# Fitting an antibody Fv to a Prosthecochloris thioesterase

We begin with an antibody Fv whose heavy and light chain loops sit across a helix of its target, a thioesterase from Prosthecochloris, and reach onto a neighbouring strand. Every structure here is predicted, and every binding outcome is inferred from those structures, not measured.

Here is the target: MSSVADIPINKHLGITYREGTQSLHLPDDCRIRNYFGGVSFCAQFTLAEAASAQYLFDRLGMDLETDIPTLRNAVTKFHKPTEGESVAKLISLEHLFGEFQRILDDRRKIVTTAHVVVVSEAGVKALEAEFTWLVLRKENL

And here is the starting design: VH: QVKLVESGGGVVQPGRSLRLSCEASGFTFRSGLMHWVRQAPGKGLEWVAVIRLPRGKKYYADSVKGRFTISRDNSKNTVFMQMDSLRAEDTAVYYCHRVDYDGGKLFDYWGQGTLVTVSS VL: DIQMTQSPSTLSASVGDRVTITCRASQSVFKGLAWYQQKAGKAPKLLIYKASILESGVPSRFSGSGSETDFTLTISSLQPDDVATYYCQQQFSPSGTFGQGTKVEIK

Binder residues carry H: or L: for the heavy or light chain, numbered sequentially along each. Residues without that prefix, such as L96, are the target's.

On the helix, F97 is surrounded by H:L33, H:Y59 and L:P94, while H:Y101 lies over L96, G98 and E99. Salt bridges flank this patch, joining H:D100 and H:D102 to R102, H:R52 to D105, and L:K50 to E99. The light chain also meets R59 and the strand from L90 to L93. Each mutant is made from the running best, which for now is this design.

1. Our first mutant combines D to W at position H:100, Q to I at position L:27 and S to L at position L:93. It is less likely to bind, by the model. The original residues form a salt bridge to R102, hydrogen-bond to R59 and rest against R59, respectively. Hydrophobic replacements plausibly suit these arginines poorly, but the mutant has no reliable pose, and we cannot separate the substitutions.

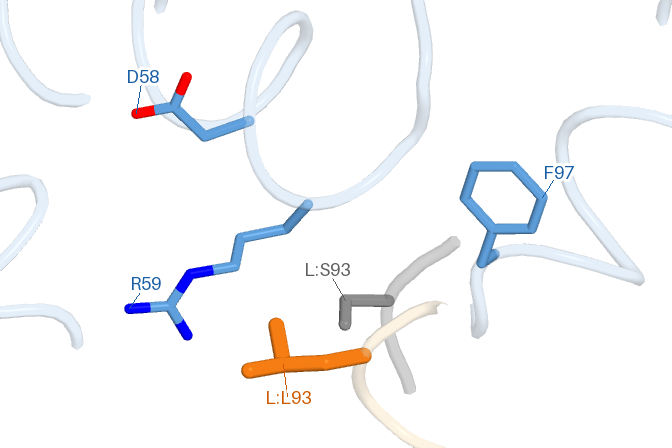
S to L at position L:93 is shown with the old side chain gray, the new one orange, and target residues D58, R59 and F97 blue. Only one of the repeated predictions is pictured each time, with dashes for its possible hydrogen bonds; only those that persist from model to model count as bonds in the text.

2. Now take F to W at position L:92, in CDR-L3. This is predicted to be damaging. The phenylalanine lies against R59 and L93, and its backbone hydrogen-bonds to that of F97. The larger indole may crowd that arrangement, although the new complex is too uncertain to show it.

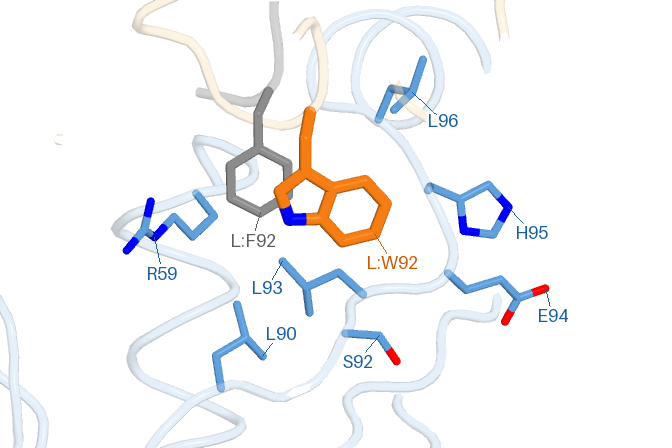
F to W at position L:92 appears with target residues including R59, L90, L93 and L96.

3. Next come G to D at position L:32, K to Q at position L:50 and F to M at position L:92. Together they make a poorer predicted binder. The glycine only grazes L96, the lysine touches L96 and pairs with E99, and the phenylalanine meets R59 and L93. Removing a positive charge and adding a negative one could be unfavorable near E99, but we have no dependable pose to check.

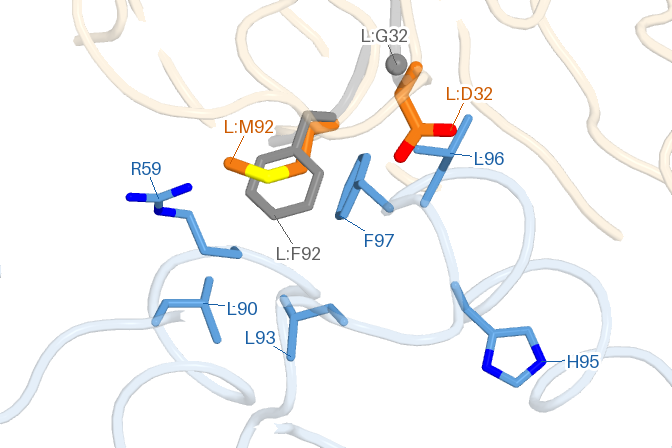
F to M at position L:92 and G to D at position L:32 are laid onto the earlier pose, near R59, L93, L96 and F97.

4. In CDR-H1, we have L to F at position H:33, which is expected to hurt. The leucine sits directly against F97. The model cannot place the mutant with confidence; perhaps a rigid ring fits badly in the space the leucine fills.

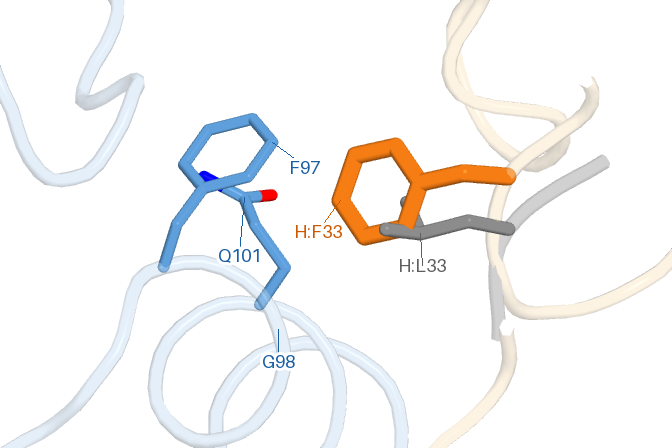
L to F at position H:33 is drawn beside F97, G98 and Q101.

5. Consider S to R at position H:31, K to F at position L:50 and F to Y at position L:92. The combination is predicted to be damaging. An arginine replaces a serine that touches R102, inviting repulsion; E99 loses its lysine partner; and the ring beside L93 acquires a hydroxyl. Any of these could matter, and the new contacts are unresolved.

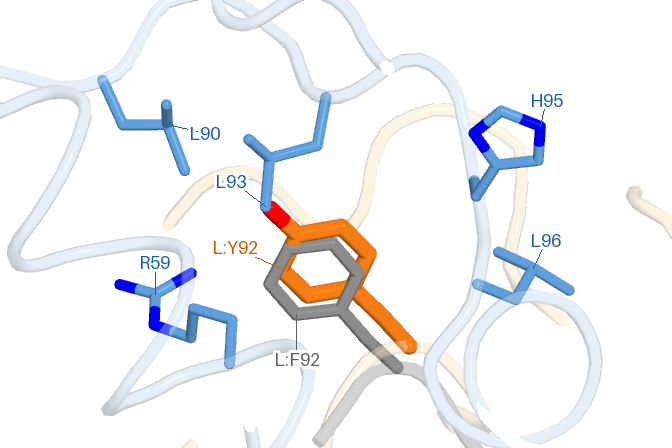
F to Y at position L:92 is seen with R59, L90, L93, H95 and L96.

6. What about Y to K at position H:101, in CDR-H3? By the model, binding becomes less likely, and no clear pose emerges. You might expect lysine to pair with E99, but the tyrosine covers L96, G98 and E99 together, and a thin, charged chain probably cannot replace that broad face.

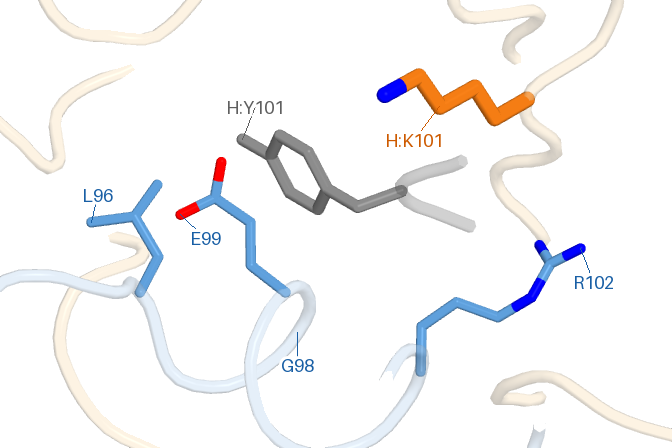
Y to K at position H:101 is laid onto the earlier pose, with L96, G98, E99 and R102.

7. This mutant carries G to N at position H:56, F to L at position L:30 and S to N at position L:93. It is a poorer predicted binder. Beforehand, the glycine has no lasting contact, the phenylalanine covers L90, I91 and S92, and the serine touches R59. With no trustworthy structure afterwards, the contacts do not identify a cause.

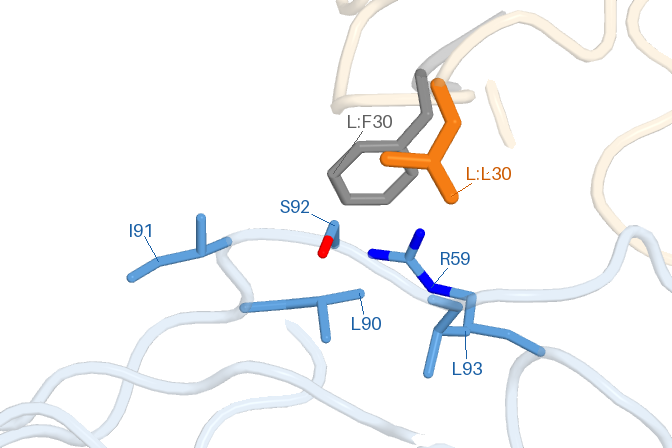
F to L at position L:30 is laid onto the earlier pose, beside R59 and L90 through L93.

8. We turn to Y to R at position H:101. This is expected to hurt. Arginine has a flat end group, yet like lysine it leaves the placement uncertain. That suggests the surface over L96, G98 and E99 prefers an aromatic ring to a positive charge.

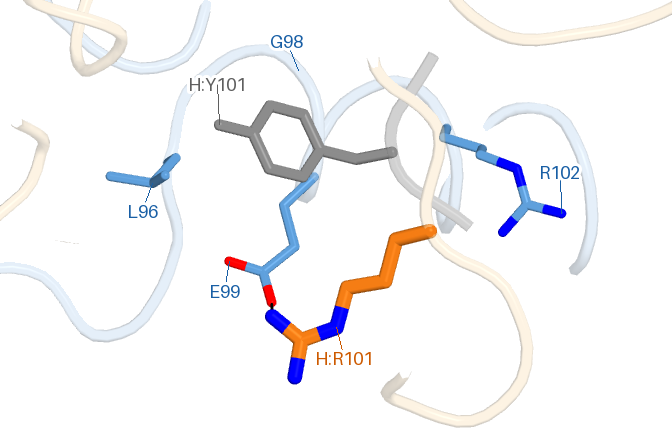
Y to R at position H:101 appears with L96, G98, E99 and R102.

9. One residue along is D to W at position H:102. It is predicted to be tolerated, with no clear gain, so the starting design remains the running best. The aspartate pairs with R102 but also lies near the like-charged D106. Losing an attraction and a repulsion together might balance out, though the tryptophan's own contacts remain in doubt.

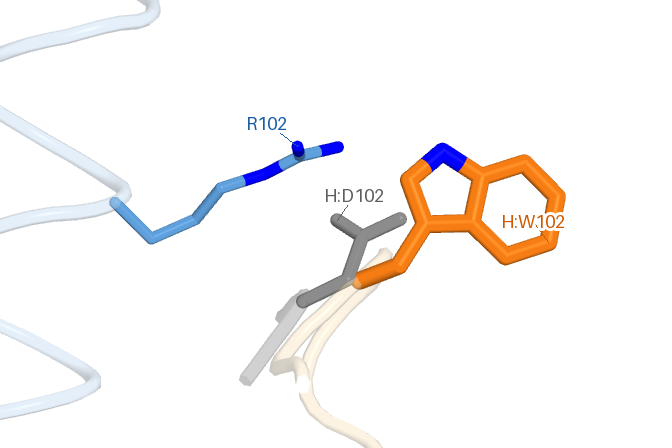
D to W at position H:102 is shown next to the target's R102.

10. Further along CDR-H3 we have F to S at position H:107. This is predicted to be advantageous, and the mutant becomes the running best. Neither side chain keeps contact with the target. Elsewhere, however, H:R52 now leans on F97, and L:F92 on L96. The effect seems indirect: removing a bulky ring may let the loops settle differently.

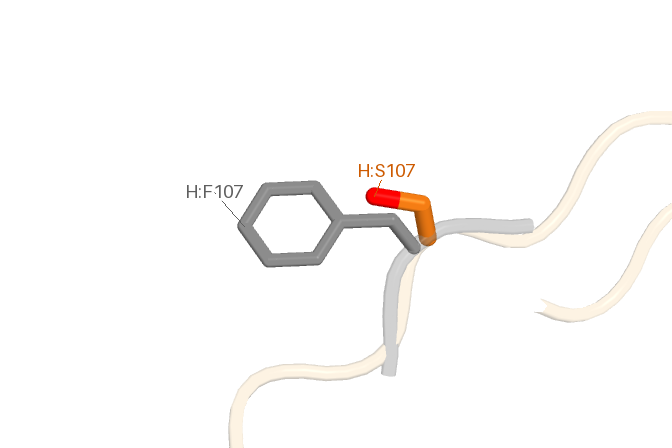
F to S at position H:107 is shown with no target residue near enough to draw.

11. On this background, we revisit Y to R at position H:101. The mutant is far less likely to bind, by the model. Again the ring over L96, G98 and E99 is gone, and again there is no convincing pose, which strengthens the case that this packing matters.

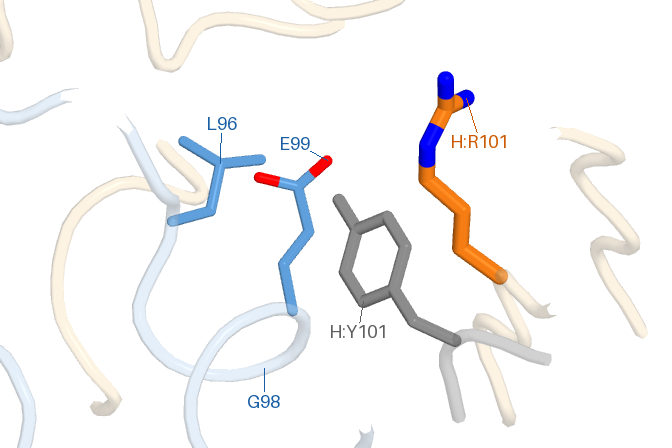
Y to R at position H:101 is drawn with L96, G98 and E99.

12. Now combine R to I at position H:52, D to Y at position H:102 and F to S at position L:30. The result is a far better predicted binder, and all three substitutions are carried forward. In CDR-H2, H:I52 keeps the arginine's packing against F97 and Q101, gives up its hydrogen bond to Q101 and salt bridge to D105, and removes a positive charge near R137. H:R55 takes over those polar bonds, leaving the like-charged R108 and the backbone of L141. H:Y102 still lies against R102, without the salt bridge but also without a negative charge beside D106. In CDR-L1, L:S30 lets go of L90 and I91, keeps S92 and hydrogen-bonds to the backbone of L93. Meanwhile, H:S31 gains a hydrogen bond to R102, and H:P54 loosens from D105. Less charge conflict and new hydrogen bonds could explain the gain, but no single substitution can take the credit.

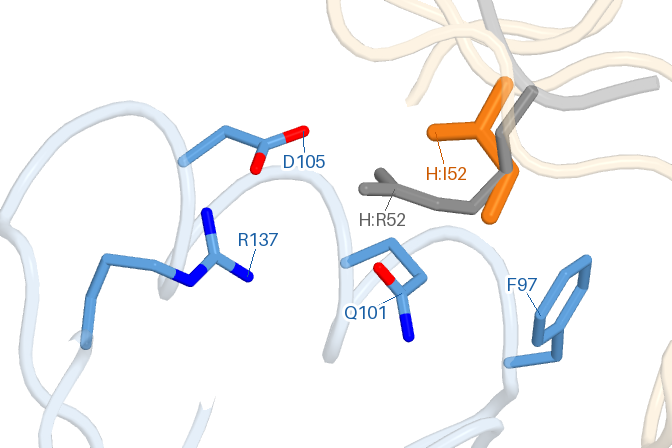
R to I at position H:52 appears with F97, Q101, D105 and R137.

13. Also in CDR-H2 is P to K at position H:54. It is expected to help, and it joins the running best. Where proline only brushes D105, lysine rests against it. The opposite charges may contribute, though no salt bridge is seen. The gain comes despite H:R98 approaching the like-charged R102, H:S31 losing its hydrogen bond to R102, and L:I2 parting from R59.

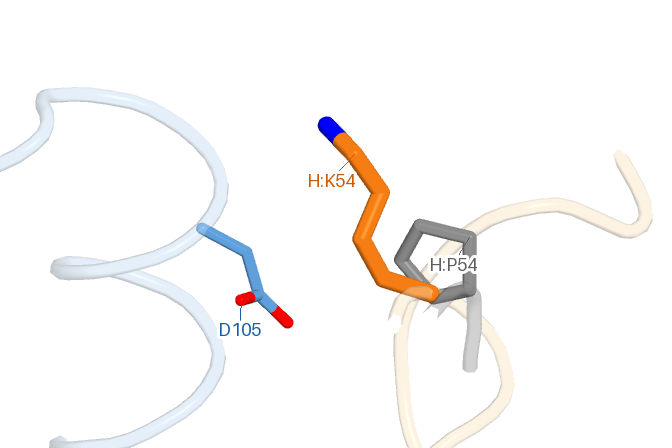
P to K at position H:54 is shown beside D105.

14. Take L to K at position H:33. The model makes this mutant less likely to bind, so the leucine stays. Leucine touches both F97 and G98; lysine keeps only F97, and H:S31 slips away from R102. With phenylalanine also unfavorable here, the site appears to prefer a medium-sized aliphatic group.

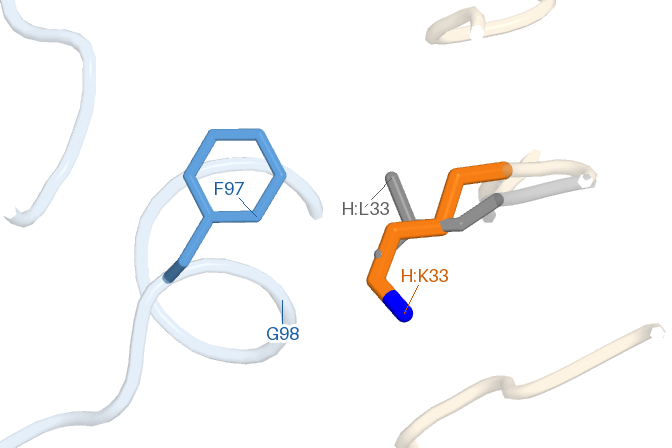
L to K at position H:33 is drawn with F97 and G98.

15. Back in CDR-L3, we have F to V at position L:92. Predicted binding is about unchanged, and the running best keeps its phenylalanine. Valine trades contacts with R59, L90 and L93 for L96, while preserving the backbone hydrogen bond to F97. R59 picks up packing from L:I2 and a hydrogen bond from the L:S28 backbone, which may compensate. So a smaller residue seems easier to accommodate here than tryptophan.

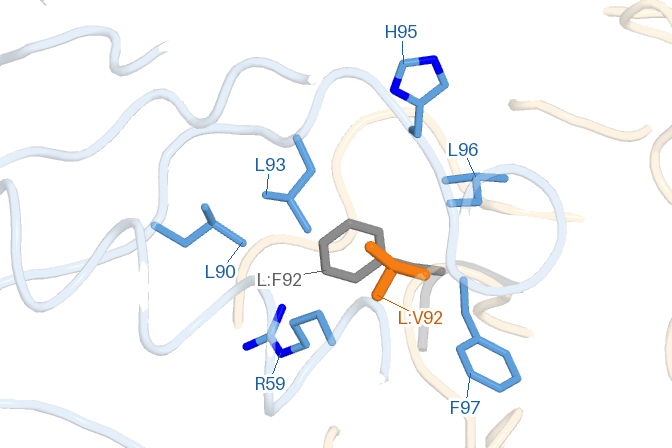
F to V at position L:92 appears with R59, L90, L93, H95, L96 and F97.

The best design overall is mutant 13, a far better predicted binder than the start, with a confidently modelled interface. Its new residues are H:I52, H:K54, H:Y102, H:S107 and L:S30.

Here is its sequence: VH: QVKLVESGGGVVQPGRSLRLSCEASGFTFRSGLMHWVRQAPGKGLEWVAVIILKRGKKYYADSVKGRFTISRDNSKNTVFMQMDSLRAEDTAVYYCHRVDYYGGKLSDYWGQGTLVTVSS VL: DIQMTQSPSTLSASVGDRVTITCRASQSVSKGLAWYQQKAGKAPKLLIYKASILESGVPSRFSGSGSETDFTLTISSLQPDDVATYYCQQQFSPSGTFGQGTKVEIK

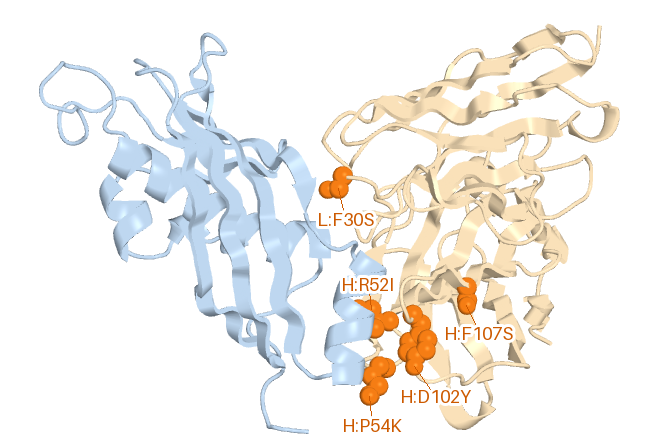
The whole final complex shows the target in pale blue and the binder in pale orange, with side chains that differ from the start as orange spheres.

So what does this target want? At the centre, the predictions favor hydrophobic cover for F97, from H:L33, H:I52, H:Y59 and L:P94, and a tyrosine at H:101 across L96, G98 and E99. Position L:92 supplies a backbone hydrogen bond to F97 and accepts phenylalanine or valine.

Around that centre, the favored design matches polar partners: H:D100 with R102, L:K50 with E99, H:R55 with Q101 and D105, H:K57 with D63, and L:Q27 with R59. The predictions also favor lysine at H:54 beside D105, and serine at H:107, outside the contact surface. Isoleucine at H:52, tyrosine at H:102 and serine at L:30 are supported only as a set.

They argue against a positive charge at H:101, phenylalanine or lysine at H:33, and tryptophan at L:92. More tentatively, because those substitutions come only in combinations, they discourage stripping R102, E99 and R59 of their polar partners at H:100, L:50 and L:27.